The target was a KTSC domain-containing protein from the Klebsiella/Raoultella group: MDHQPVKSSRIASIAYDEASGILEIRFHDATTLRYEKVPERIYRLFLQVVSKGRFYDGVIKGKFTEHRGSSR

The starting antibody Fv, numbered sequentially along each chain, was: VH: QVQLVQSGAEVKKPGASVKVSCKASGYTFTSYYIHWVRQAPGQGLEWMGYINSDSGNTKYAQNFQDRVTMTRDTSISTAYMELSRLRSDDTAVYYCARSDYFDYVSLGMDYWGQGTTVTVSS VL: DIVMSQSPSSLSASVGDRVTITCKSSQSVLFSFYGLNLLAWYQQKPGKSPKLLIYWADFLQSGVPDRFSGSGSGTDFTLTISSLQPEDFATYYCQQYYKGDTFGQGTKLEIK

Predicted complex (target, then binder):
């Protein structure tokens, strides 16, 4: 997936696959998380907001199904 | 799991004050605002104000501005609402609720406490 | 100050019915920079705390059945229950959080 770098103290980059609805988030600590069934409108908003960390905590975390498998 | 647990019911006389507590668990307390909302018997929901759990900054509804104080203690993940100079029409259930605020955008109040009944009678 | 007006104040319906409840704000609640209507819908059953159903006017909260939906923009908003279930009999509130926080007066949905 093609990652977009973002300005955040916690999040390094995000990627979204429109066909599958998968959102992938790479953190500065090298952790990568994937979320399923994320609407494209949510991804577009994630790119726009100033505070990526607050958006992740409030909108993504615990709201969409987390995929715990590693990305290869 | 997110929980907001409020202090027990109170019976007060007119002119007294009441302080209701709201203990949070299951999430990072300082990443959310705590709102206070009351509901008089048979009536709708009335927003009283909020506190930023991190900074302690508050915003109060105009009708309560001169009688309400909202505080928090981050060491025990607890918010407080104190209403002074009570009168009989302050009889209500008082709720705490959390919201996430980011870049001036909120997702609404996603988790609520169980409510605290305050009865003000002579 | 944004005043929220709900309609109707109460209604009776049967299980299986399609139900709509409207909410009108005195000013636009659209935050145009992000394209978000800062409006929520809550369900409250007697003796219970309110439960968030919908945020941003049309986003369903996690764990809420998909028979609930929201629509509208700016000043006019609708909550729809596509096929009413026994557990849906409650009071429903809209709330704006664009400028301050104000609730509608509520809509009581009763069993027919």

Every structure and binding outcome here came from prediction, and none was measured.

The first candidate carried VH D103L in CDR-H3. The starting design could not be placed reliably on the target, so the aspartate's contacts were unknown. The substitution hurt predicted binding. Placement remained uncertain with leucine, leaving no structural explanation, and the aspartate stayed.

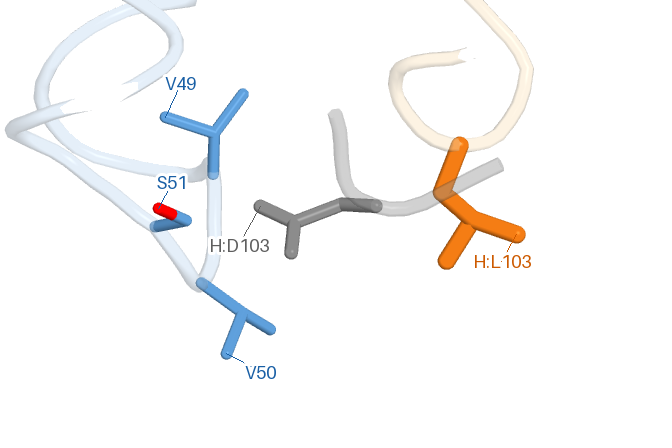
VH D103L near target Val49, Val50 and Ser51, with the old side chain in gray, the new one in orange and target residues in blue. These views use one predicted model apiece and draw its polar contacts as dashes; only those that persist from model to model count as bonds in the text.

Next door, VH F102Y added a hydroxyl to a phenylalanine whose partners were equally unclear. All told, this candidate was predicted to bind more weakly than the parent. It too lacked a trustworthy bound structure and was set aside.

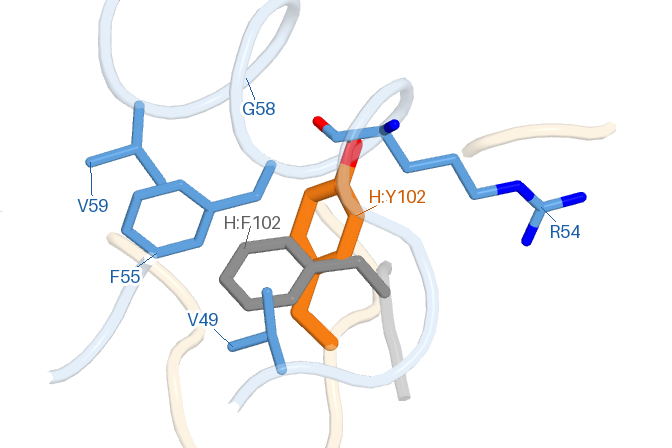
VH F102Y with target Val49, Arg54, Phe55, Gly58 and Val59.

In CDR-L2, VL F59L exchanged an aromatic ring, again with no assignable contacts, for a smaller branched side chain. With the parent as the baseline, predicted affinity rose sharply. The complex could now be modelled confidently, with VL Leu59 resting against Ile42 in a target helix. Leucine may have fitted this hydrophobic spot more easily in the starting design, though there was no reliable earlier structure to compare. This candidate became the parent.

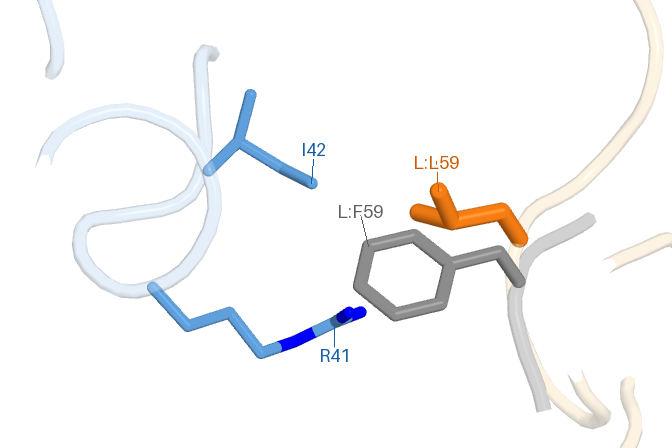
VL F59L beside target Arg41 and Ile42.

VL F33K changed a CDR-L1 residue whose backbone hydrogen-bonded to target Gln48. The substitution appeared to boost modelled binding and was carried forward. Lysine kept the same bond, so the contacts did not explain the gain. Perhaps a charged side chain suited the position better than a hydrophobic ring with no packing partner on the target.

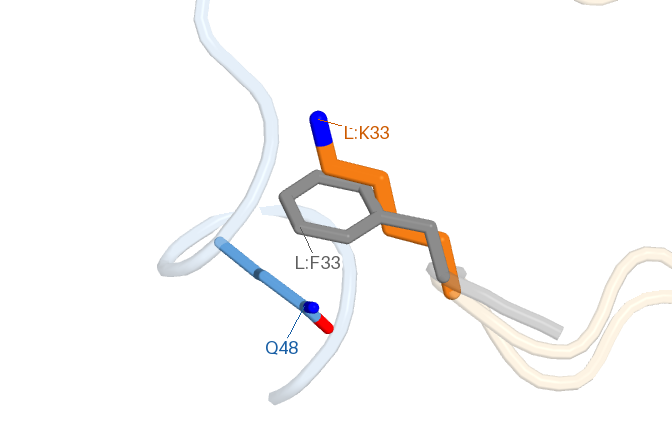
VL F33K beside target Gln48.

VL D58E lengthened a CDR-L2 aspartate that formed a salt bridge with target Arg41. It hurt predicted binding badly, and the parent was retained. Glutamate still made the salt bridge, so the contacts offered no clear cause for the loss.

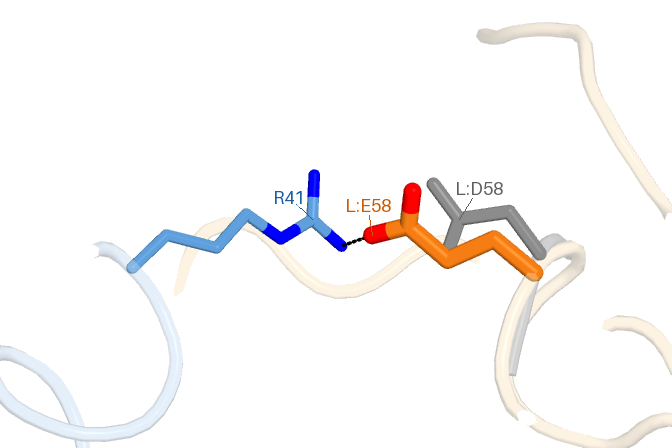
VL D58E beside target Arg41.

Back in CDR-H3, VH Y101D replaced a tyrosine that lay against target Arg54 and hydrogen-bonded to it through the tyrosine's own backbone. This candidate was predicted to bind far more weakly and was dropped. The backbone bond survived, but the packing disappeared. VH Asp100 also lost its salbridge-forming contact with Arg54, while VH Asp103 lost its packing against target Val50 and its bond to the backbone of target Ser51. The ring probably both supported the arginine and helped hold the loop in shape.

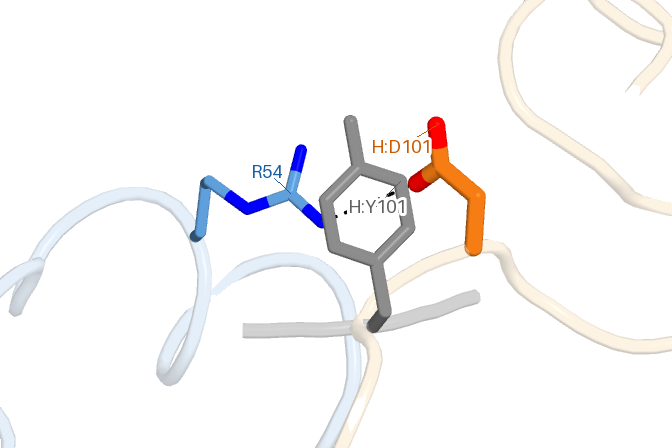
VH Y101D beside target Arg54.

VH D103I altered the aspartate that nestled against target Val50 and hydrogen-bonded to the backbone of Val50 and Ser51. Relative to the parent, it lowered computed affinity steeply. Isoleucine touched target Val49 but made neither bond. VH Phe102 and VL Tyr34 lost contact with Val49, and VL Lys33 lost its bond to target Gln48, although VH Phe102 gained packing against target Arg54 and VL Trp56 against target Ile42. This target loop seemed to need a polar partner for its backbone, and the aspartate was kept.

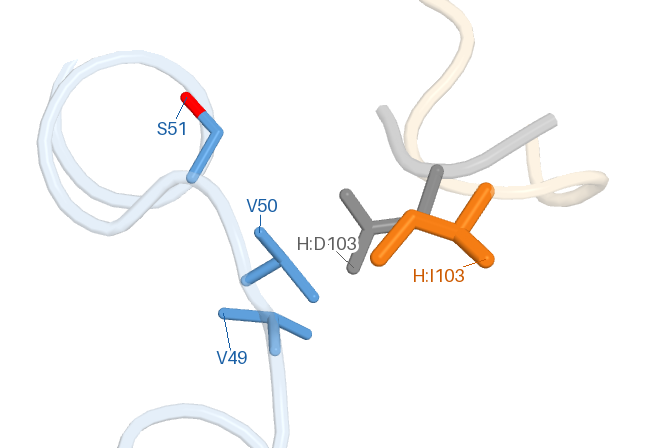
VH D103I with target Val49, Val50 and Ser51.

VH F102T put a small polar residue in place of a ring that sat against target Val49 and Phe55. In the predictions, it appeared to compromise binding severely and was not kept. The antibody no longer had a dependable position on the target, which suggested that the phenylalanine had served as a hydrophobic anchor.

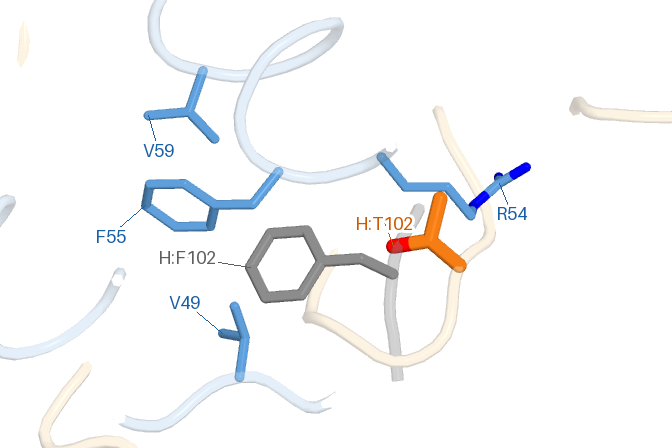
VH F102T with target Val49, Arg54, Phe55 and Val59.

VH Y101E returned to the tyrosine that met target Arg54 through both packing and a backbone hydrogen bond. The substitution greatly hurt predicted binding, so the parent stood. Glutamate preserved the bond but not the packing, and VL Lys33 lost its bond to target Gln48. New contacts from VH Asp103 to target Val49 and VH Leu107 to target Val59 evidently did not compensate. As with aspartate, a negative charge near the arginine seemed a poor replacement for a ring.

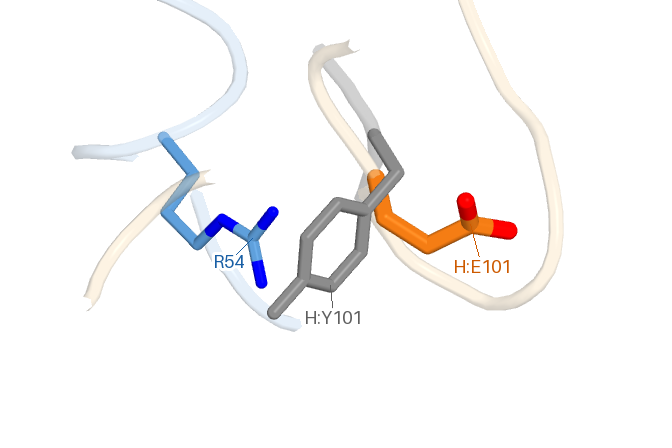
VH Y101E beside target Arg54.

One position earlier, VH D100Y replaced the aspartate that formed a salt bridge with target Arg54. Overall, this candidate was predicted to bind more strongly, and it became the parent. Tyrosine packed against target Arg54 and Gly58 and hydrogen-bonded to the arginine's backbone, while VH Leu107 gained contact with target Val59. Because glycine has no side chain, it leaves room on a helix surface, and covering that space may have been worth more than the salt bridge.

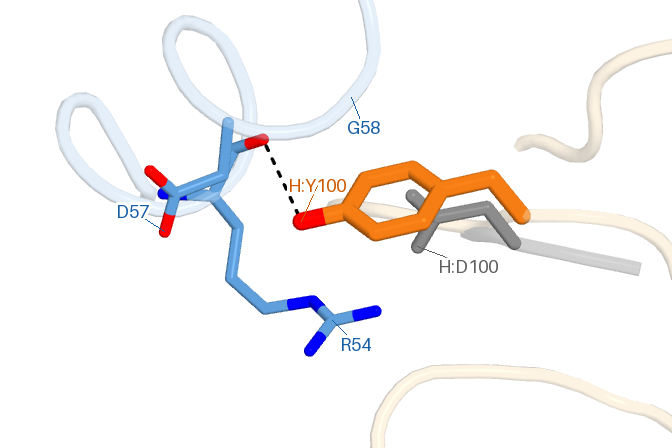
VH D100Y with target Arg54, Asp57 and Gly58.

VH Y101F removed the hydroxyl from the neighboring tyrosine, which still leaned on target Arg54 and made its backbone bond. Predicted affinity stayed at about the parent's level, and tyrosine was retained. Phenylalanine reproduced both interactions. Together with the two acidic substitutions, this pointed to the ring as the important part of the side chain.

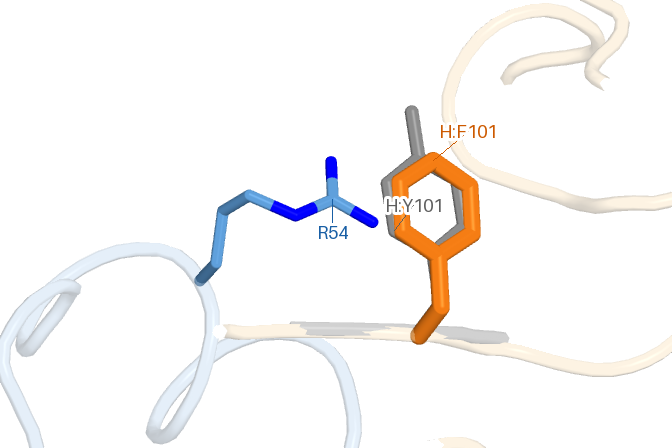
VH Y101F beside target Arg54.

VL L59F restored the original phenylalanine where leucine now only grazed target Pro39, Arg41 and Ile42. The substitution appeared neutral for modelled binding, and leucine stayed. The ring settled against Arg41 and Ile42, so it could be accommodated here. Leucine's large earlier advantage probably depended on the surrounding sequence, which had since changed at VL 33 and VH 100.

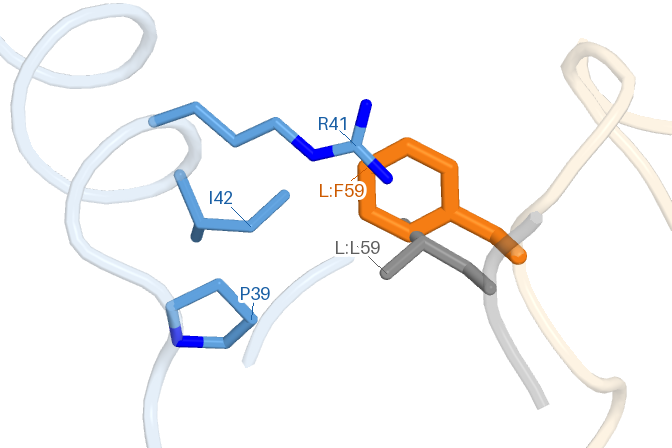
VL L59F with target Pro39, Arg41 and Ile42.

VH Y100W enlarged the aromatic residue that covered target Arg54 and Gly58 and bonded to the Arg54 backbone. It neither helped nor hurt predicted binding appreciably, leaving the parent in place. Tryptophan maintained those interactions and also reached target Asp57. Tyrosine had apparently already covered the useful surface.

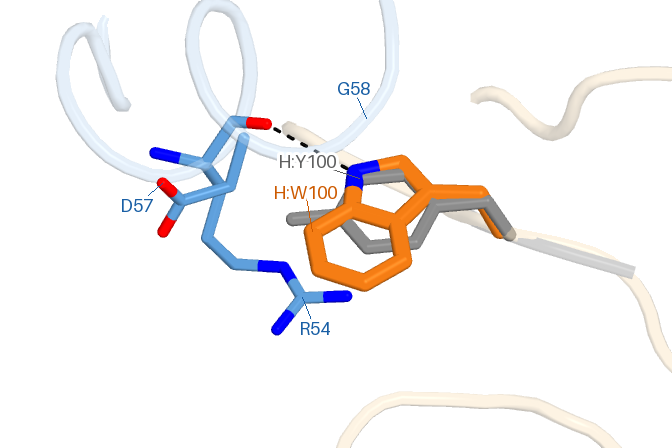
VH Y100W with target Arg54, Asp57 and Gly58.

VH Y100F instead took the hydroxyl off that tyrosine, with its bond to the target backbone and its packing against Arg54 and Gly58. On balance, the candidate was expected to bind much like the parent and was not adopted. Phenylalanine lost the hydrogen bond but contacted target Arg54, Asp57 and Gly58, and VH Asp110 gained a salt bridge with target Lys63. Aromatic packing seemed to be the shared benefit at this position, although the new bridge might have offset the missing bond.

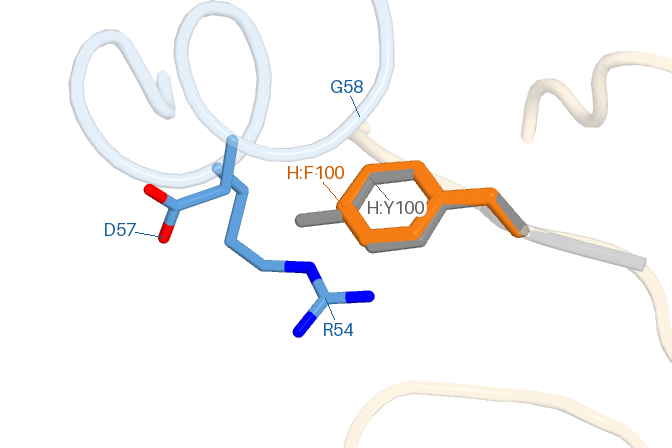
VH Y100F with target Arg54, Asp57 and Gly58.

VL D58E was then tried on the parent carrying VH Tyr100, where the aspartate still paired with target Arg41. It kept computed affinity near baseline and was not carried forward. Glutamate held the salt bridge and also packed against the arginine. That packing might have eased the fit of the longer side chain, but the contacts did not establish why the same substitution had cost so much before.

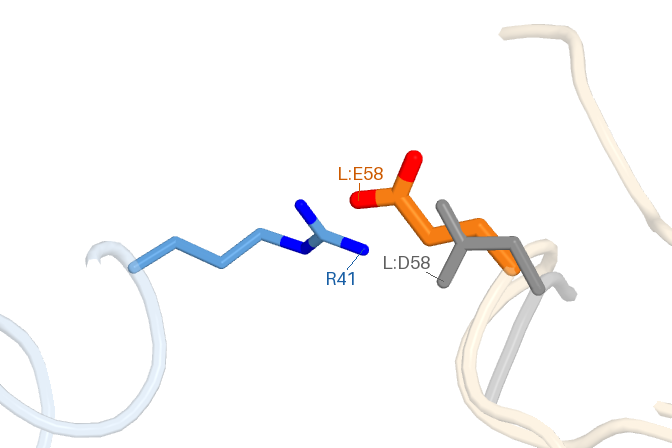
VL D58E beside target Arg41.

The best design overall combined VL F59L, VL F33K and VH D100Y. It had a confidently modelled interface and was predicted to bind far better than the start.

Its sequence was: VH: QVQLVQSGAEVKKPGASVKVSCKASGYTFTSYYIHWVRQAPGQGLEWMGYINSDSGNTKYAQNFQDRVTMTRDTSISTAYMELSRLRSDDTAVYYCARSYYFDYVSLGMDYWGQGTTVTVSS VL: DIVMSQSPSSLSASVGDRVTITCKSSQSVLFSKYGLNLLAWYQQKPGKSPKLLIYWADLLQSGVPDRFSGSGSGTDFTLTISSLQPEDFATYYCQQYYKGDTFGQGTKLEIK

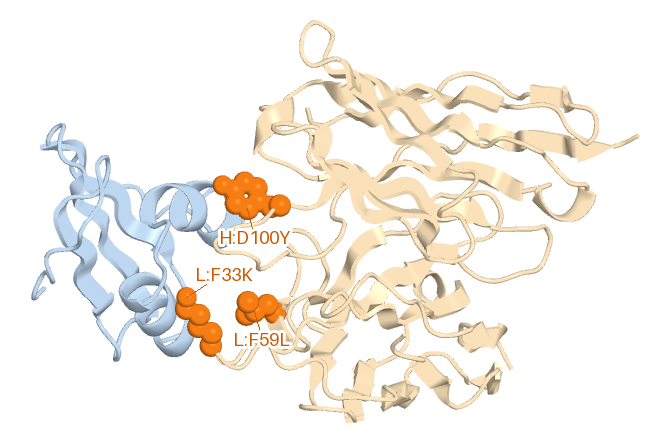
The whole final complex, with the target in pale blue, the binder in pale orange and the side chains that differ from the start as orange spheres.

For this target, the predictions favored a CDR-H3 with three aromatic residues followed by an aspartate. At VH 100, tyrosine, tryptophan and phenylalanine served about equally over target Arg54 and Gly58. VH 101 accepted tyrosine or phenylalanine against Arg54. VH Phe102 covered the hydrophobic patch of target Val49, Phe55 and Val59, while VH Asp103 hydrogen-bonded to the target loop at Val50 and Ser51.

Around that core, the favored design placed VL Tyr34, VL Leu36 and VL Trp56 against target Leu45, and VH Leu107 against target Val59. The backbones of VH Ser31 and VL Lys33 bonded to target Arg54 and Gln48, respectively, with lysine preferred over phenylalanine at VL 33. VL Asp58, paired with target Arg41, and VL Leu59 were the safer choices in CDR-L2, since glutamate and phenylalanine, respectively, matched them in one background but fared far worse in another.

The predictions argued against acids at VH 101, threonine at VH 102 and isoleucine at VH 103. With less structural certainty, they also disfavored tyrosine at VH 102 and leucine at VH 103. Above all, they favored meeting target Arg54 with aromatic rings, even where its positive charge might have suggested an acid.